Side-chain swaps in a minibinder against a UPF0033 domain-containing protein

The binder covered a helical face of a UPF0033 domain-containing protein from Nitrospirota, where exposed hydrophobic side chains lay among lysines and a glutamate.

Target sequence: MPSPAAPDSESSSKPVTTLDLRGVMCPINYVKTKLKLEMMDEGEILEVWLDAGDPIKNVPQSLRNDGQKVLAEAPADDFFKVTVEKVG

Starting binder, 92 residues: SSSSSPSFKEVLKLFERFLEQFDEFHEGDDEKFDEALEAIEDLIEDKKLSPDEFERIIKIMEAILDVILDMGRPKQREKLSNVLEKVKKARA

Co-folded model of the target and the binder:
């Protein structure tokens, strides 16, 4: 399968928005993430904070299924930080 | 002048405000939910949704509907479903 031409420029800075969803259950946390991404421009970065368990298990997969680009899933203290690139 | 309709972005913000207090124990901000639906109907009536915006709003509304169905919110389900059908008909 041909890889798409990478739209990510070598620009050294992209806007980053943080969305704290600790304490928010599935699937509400996914809907809130989707709304935030919808308000963002292509190529902008959203960092989502998710609890362990169902949130970190389900939200990144739902984003991937929806065609969004999940760049990283990283543990932090007792929660997870998920990095998502808005795909137009 | 008829240009007082809310924008697509304002609809998204209203849904975001609705969901701020929405969880399995709280129904969220009913006023913001109603305002969002009214704003969508206004955008349809004023023909201010582009084809891309029709698809985007439908996907958001379907995601919210799934949450509302899972949580057993019949009033919100009925209201959202009605407006969603109007959006789908307006797209066609």
């Amino acid at each position: 399968m041909p890889s798409p031409a990478a739209p990510d420029s070598e620009s050294s800075s992209k806007p980053v928005t943080t969305l704290d969803l600790r304490g928010v259950m599935c699937p509400i946390n996914y809907v809130k993430t989707k709304l935030k991404l919808e308000m963002m421009d292509e190529g902008e970065i959203l960092e989502v904070w998710l609890d362990a368990g169902d949130p970190i298990k389900n939200v990144p997969q739902s984003l991937r299924n929806d065609g969004q680009k999940v760049l990283a899933e990283a543990p932090a203290d007792d929660f997870f930080k998920v990095t998502v690139e808005k795909v137009g | 002048s008829s240009s007082s309709s809310p924008s697509f972005k304002e609809v998204l913000k209203l849904f975001e405000r609705f969901l701020e207090q929405f969880d399995e124990f709280h129904e969220g901000d009913d006023e913001k939910f109603d305002e969002a639906l009214e704003a969508i109907e206004d955008l349809i009536e004023d023909k201010k949704l582009s084809p891309d915006e029709f698809e985007r709003i439908i996907k958001i509304m379907e995601a919210i509907l799934d949450v509302i169905l899972d949580m057993g919110r019949p009033k919100q389900r009925e209201k959202l479903s009605n407006v969603l059908e109007k959006v789908k008909k307006a797209r066609a």

All structures and outcomes here were predicted by a model, and none was tested experimentally. Each candidate carried swaps in the best binder so far, called the parent sequence.

The first candidate changed lysine 9 to glutamate and glutamate 16 to histidine, both in helix 1. Lys9 had grazed target Met39, while Glu16 had rested on it and formed a salt bridge with target Lys36. Versus the parent sequence, the candidate was predicted to bind far worse. Glu9 still grazed Met39, but His16 only brushed target Leu35. Losing the charge pair probably contributed.

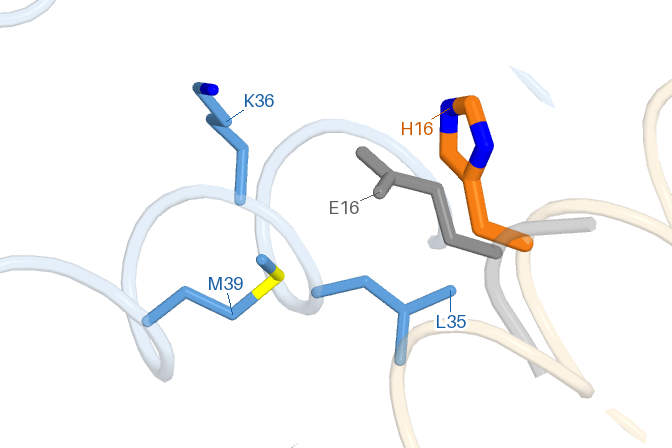
Glutamate 16 to histidine near target Leu35, Lys36 and Met39, with the old side chain gray, the new one orange and target residues blue. Throughout, dashed lines are the polar contacts of just the one model drawn; the text goes by what most predictions agree on, which may be fewer bonds.

Next came serine 4 to proline, in the N-terminal loop, and alanine 63 to leucine, in helix 3. Ser4 had made no lasting contact, and Ala63 had skimmed target Val31 and Lys34. Carrying both, the binder showed improved predicted binding and became the parent sequence. Pro4 lay against target Met39, Met40 and Asp41, Leu63 reached target Tyr30, and binder Ser3 gained a hydrogen bond to Asp41. A stiffer loop and a larger hydrophobic side chain could each have helped.

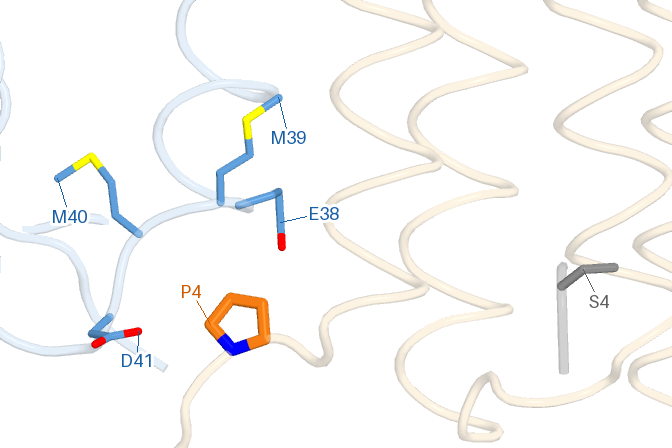
Serine 4 to proline beside target Glu38, Met39, Met40 and Asp41, with the old binder laid onto the new pose.

Leucine 19 to glutamate, in helix 1, was paired with isoleucine 60 to methionine, in helix 3. Leu19 had covered target Val31, Lys32 and Leu35, and Ile60 had also met Leu35. The swaps greatly weakened predicted binding. The pose shifted, Glu19 kept only Leu35, and Met60 touched Leu35 and target Glu38. Placing a charge on a hydrophobic patch was a likely cost.

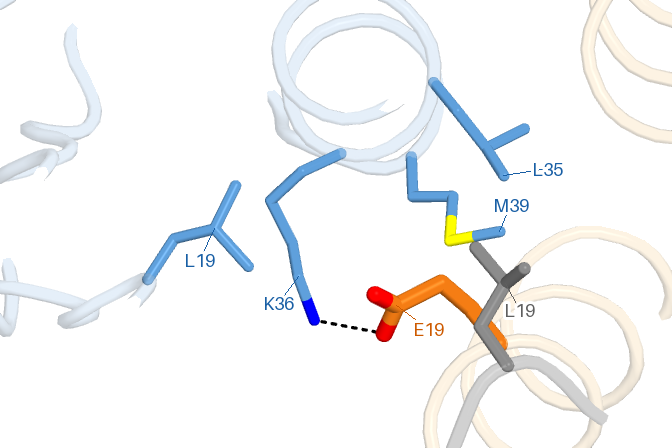
Binder leucine 19 to glutamate near target Leu19, Leu35, Lys36 and Met39, with the old binder laid onto the new pose.

Another candidate took lysine 9 to serine and glutamate 16 to phenylalanine. Lys9 had brushed target Met39 and Asp41, and Glu16 had paired with target Lys36. Computationally, it bound less favorably than the parent sequence. Ser9 lost contact, while Phe16 spread over target Leu19, Lys32, Leu35, Lys36 and Met39. That packing apparently could not offset losing the salt bridge and the N-terminal loop's hold.

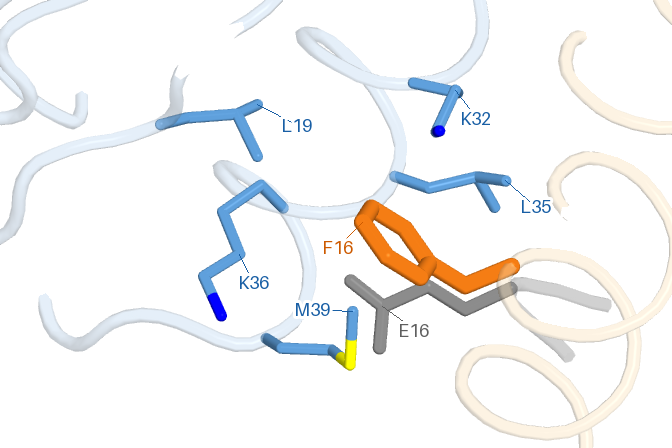
Glutamate 16 to phenylalanine among target Leu19, Lys32, Leu35, Lys36 and Met39.

Leucine 12 to isoleucine, in helix 1, came with valine 67 to asparagine, in helix 3. Leu12 had sat against target Leu35, Glu38 and Met39, and Val67 against target Ile28. Relative to the parent sequence, the candidate was predicted to bind about equally well and was set aside. Ile12 kept the same partners. Asn67 touched target Pro27, while binder Ile68 took up Ile28 and target Val31, perhaps compensating.

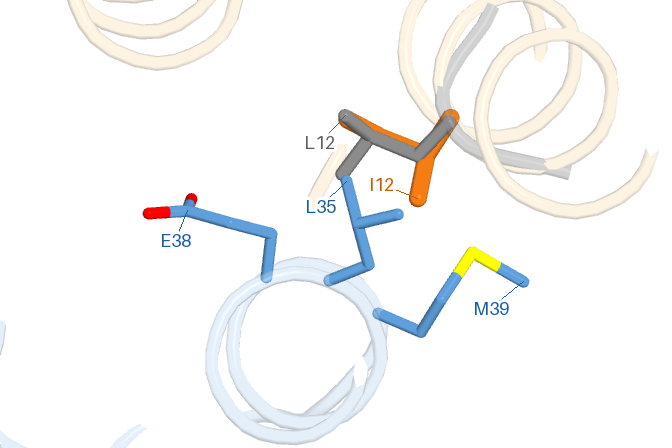
Leucine 12 to isoleucine beside target Leu35, Glu38 and Met39.

Lysine 9 to leucine was then tried with leucine 12 to methionine. Lys9 had lain at the fringe of target Met39 and Asp41, and Leu12 on target Leu35, Glu38 and Met39. With these swaps, modelled binding was essentially unchanged, and the parent sequence stayed. Leu9 settled on Met39, while Met12 kept Glu38 and Met39 but left Leu35, plausibly an even trade.

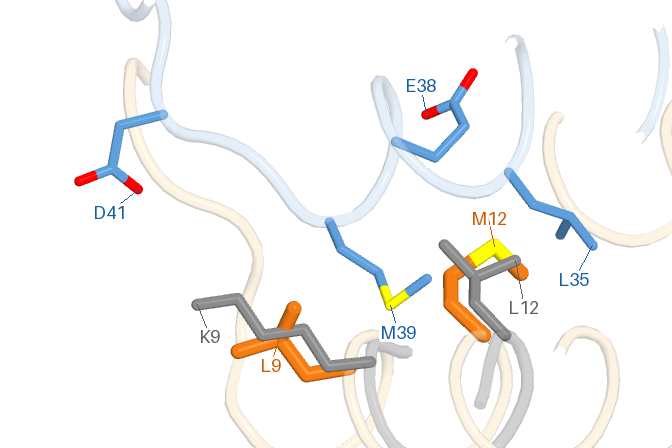
Leucine 12 to methionine and lysine 9 to leucine near target Leu35, Glu38, Met39 and Asp41.

The next swaps were serine 2 to proline, in the N-terminal loop, and alanine 39 to arginine, in helix 2. Ser2 had grazed target Asp41 and Glu42, and Ala39 had no regular partner. The pair improved predicted binding and was carried forward. Neither new residue touched the target consistently. Binder Arg56 gained packing against target Glu38, but the contacts offered no clear explanation.

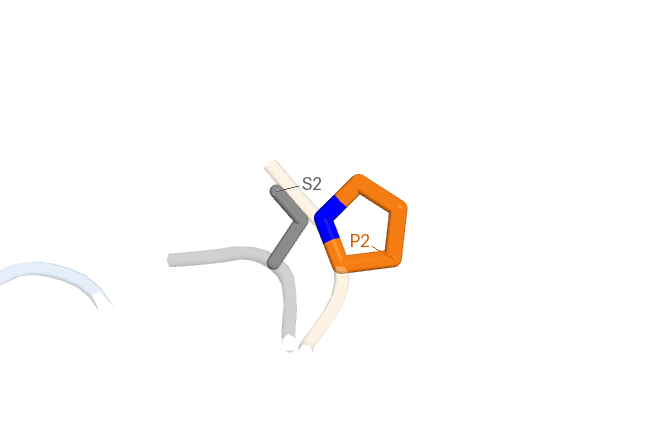
Serine 2 to proline, with no target residue close enough to be drawn.

Leucine 12 to glutamine was combined with glutamate 16 to arginine. Both old residues had touched target Leu35 and Met39, with Leu12 also on target Glu38 and Glu16 bridged to target Lys36. In the model, the candidate compared unfavorably with the parent sequence. Gln12 and Arg16 hydrogen-bonded to the backbone of Glu38 and Met39, respectively, but the pose shifted and N-terminal contacts were lost. The new bonds seemed poor replacements for Leu35 packing and the salt bridge.

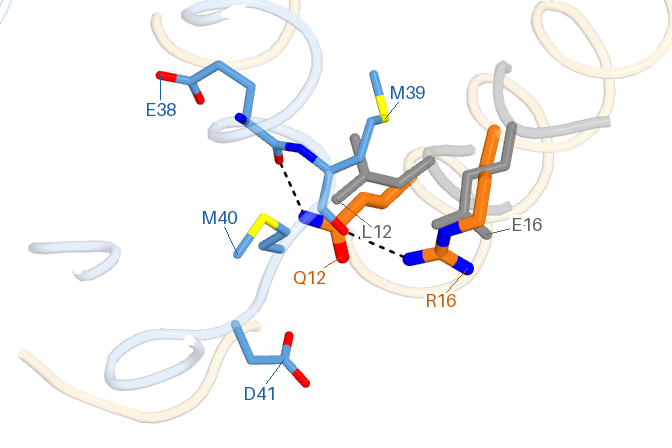
Leucine 12 to glutamine and glutamate 16 to arginine near target Glu38, Met39, Met40 and Asp41, with the old binder laid onto the new pose.

Phenylalanine 15 to glutamine, in helix 1, accompanied leucine 63 to alanine. Phe15 had pressed on target Leu35, and Leu63 was by now on target Lys34. Versus the parent sequence, the candidate was expected to bind worse. Gln15 scarcely reached Leu35, Ala63 met target Val31 instead, and binder Asp23 lost its salt bridge to target Lys32. Both swaps removed hydrophobic bulk, so either could have been responsible.

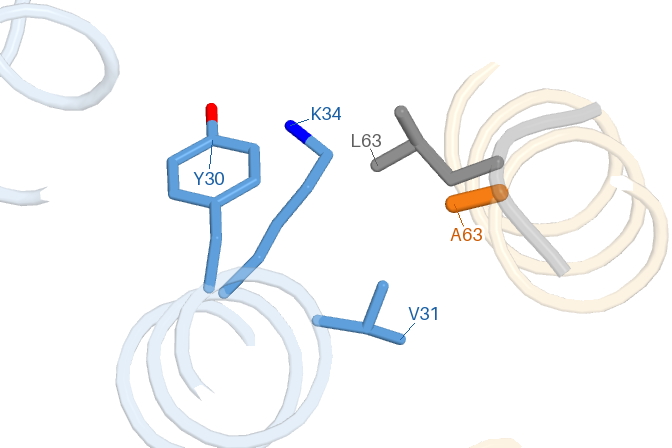
Leucine 63 to alanine near target Tyr30, Val31 and Lys34.

Aspartate 23 to glutamate, in the loop after helix 1, was tested with valine 67 to isoleucine. Asp23 had paired with target Lys32, and Val67 had touched target Ile28. Carrying these swaps, the binder was about level with the parent sequence in predicted binding and was not kept. Glu23 preserved the salt bridge and reached Ile28, while Ile67 spanned target Pro27, Ile28 and Val31. Retaining the same chemistry probably explained the tolerance.

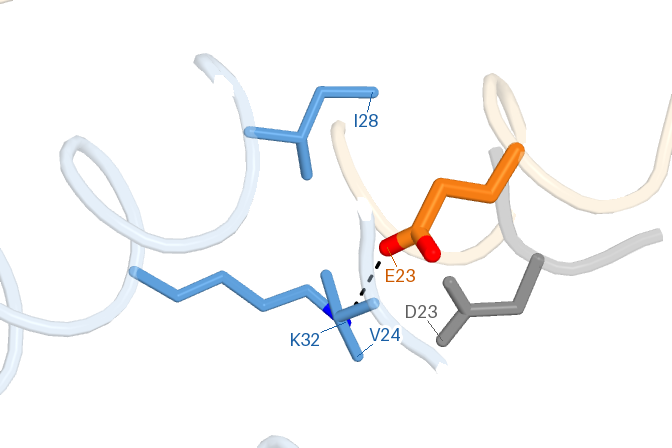
Aspartate 23 to glutamate near target Val24, Ile28 and Lys32.

Phenylalanine 8 to asparagine and phenylalanine 15 to leucine followed, both in helix 1. The rings had rested on target Glu38 and Leu35, respectively. The swaps weakened modelled binding. Asn8 lost contact, Leu15 only skimmed Leu35, and binder Leu12 and Glu16 also came off Leu35, although binder Lys9 gained a salt bridge to target Asp41. Leucine was perhaps too small to replace the ring at 15.

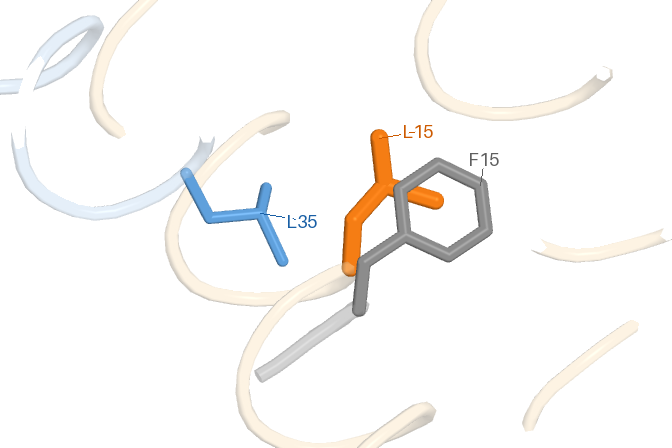
Phenylalanine 15 to leucine beside target Leu35.

Proline 4 to valine was paired with isoleucine 60 to valine. Pro4 had lain on target Met39 and Met40, and Ile60 on target Leu35. Computationally, this binder bound less well than the parent sequence. Val60 still met Leu35, but Val4 made only glancing contacts, and binder Ser3 lost its hydrogen bond to target Asp41. This suggested that proline's ring had helped position the loop, though the shorter Val60 may also have mattered.

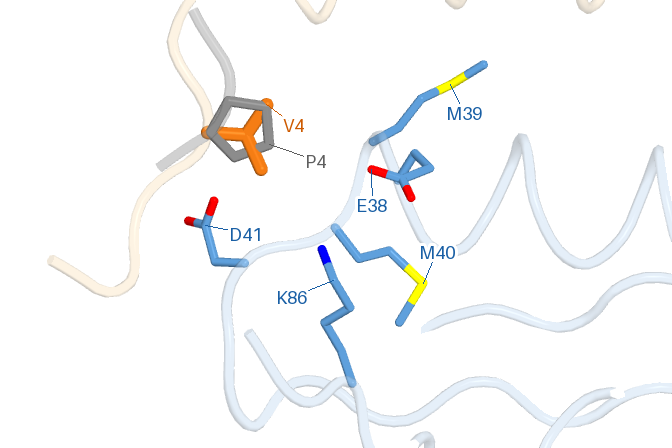
Proline 4 to valine near target Glu38, Met39, Met40, Asp41 and Lys86.

Leucine 12 to asparagine came with leucine 19 to valine. Leu12 had contacted target Leu35, Glu38 and Met39, and Leu19 target Val31, Lys32 and Leu35. Against the parent sequence, the candidate was predicted to bind worse. Val19 kept its partners. Asn12 hydrogen-bonded to the Leu35 backbone and touched Met39, but binder Glu16 lost its salt bridge. As with glutamine, a polar residue at 12 seemed a poor substitute for hydrophobic packing.

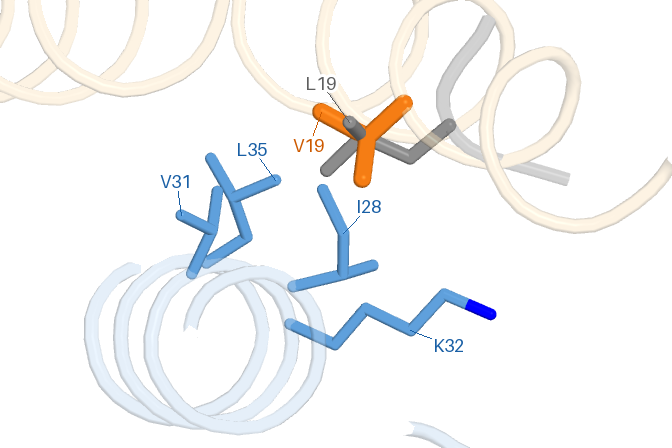
Leucine 19 to valine near target Ile28, Val31, Lys32 and Leu35.

Another candidate changed phenylalanine 8 to lysine and, in helix 4, serine 81 to threonine. Phe8 had leaned on target Glu38, and Ser81 had made no persistent contact. With both swaps, computed binding was much the same, so the parent sequence remained. Lys8 formed a salt bridge with Glu38, possibly making up for the ring, while Thr81 found no partner and binder Asp23 lost its pairing with target Lys32.

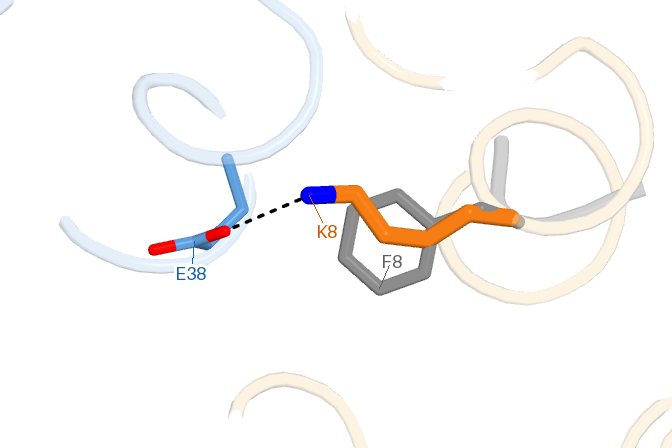
Phenylalanine 8 to lysine beside target Glu38.

Phenylalanine 15 to glutamate was combined with phenylalanine 22 to isoleucine, also in helix 1. Phe15 had covered target Leu35, and Phe22 had brushed target Ile28. The swaps sharply weakened predicted binding. No reliable pose emerged, so new contacts could not be read. A charge facing Leu35 was a plausible cause, as was disturbed packing within the binder.

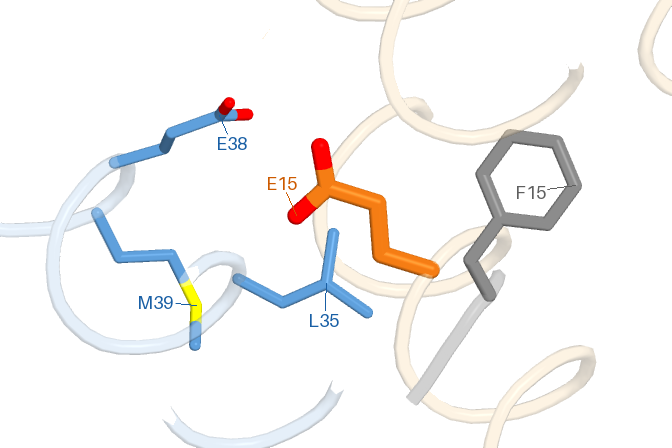
Phenylalanine 15 to glutamate, shown with target Leu35, Glu38 and Met39.

Leucine 12 to methionine and valine 67 to isoleucine were then made together. Leu12 had touched target Leu35, Glu38 and Met39, and Val67 target Ile28. In the model, the candidate bound more favorably than the parent sequence and replaced it. Met12 held Glu38 and Met39, Ile67 extended across target Pro27, Ile28 and Val31, and binder Arg56 no longer sat near the like-charged target Lys86. Each swap had appeared in a neutral candidate, so the gain may have depended on the combination.

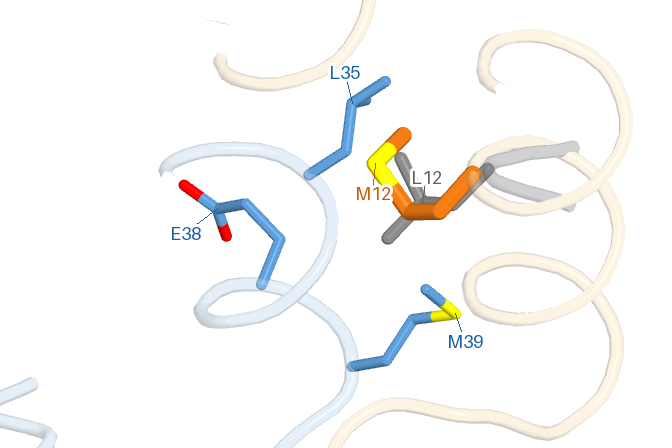
Leucine 12 to methionine beside target Leu35, Glu38 and Met39.

That candidate was the best overall and was predicted, with a confident interface, to bind far better than the start. It carried the new Pro2, Pro4, Met12, Arg39, Leu63 and Ile67.

Final sequence: SPSPSPSFKEVMKLFERFLEQFDEFHEGDDEKFDEALERIEDLIEDKKLSPDEFERIIKIMELILDIILDMGRPKQREKLSNVLEKVKKARA

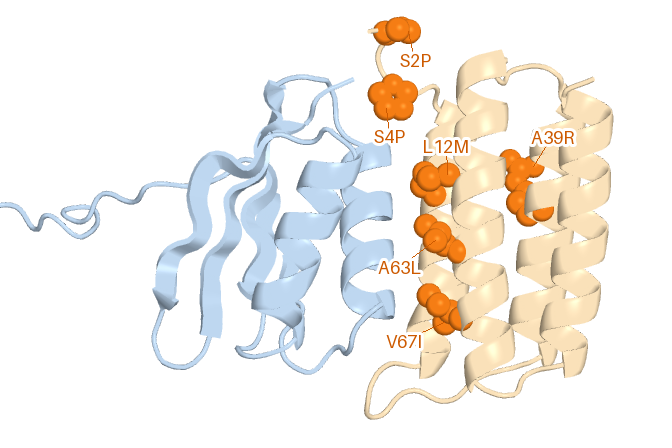
The final complex, with the target pale blue, the binder pale orange and side chains that differ from the start as orange spheres.

The predictions favored hydrophobic cover along the target helix, although paired swaps left individual contributions uncertain. On the binder, this meant phenylalanine at 15 and isoleucine at 60 against target Leu35, leucine at 19 and 63 around target Val31, and isoleucine at 67 over target Pro27 and Ile28. Position 12 suited methionine, leucine or isoleucine beside target Met39, and proline at 4 extended the interface onto target Met40.

Around that patch, the predictions favored complementary charges: binder Glu16 for target Lys36, an acid at 23 for target Lys32, and binder Arg56 for target Glu38. Positions 8, 9 and 67 allowed some variety. They disfavored polar residues at 12, smaller or polar ones at 15, glutamate or valine at 19, and giving up Glu16, even when the replacement made new contacts.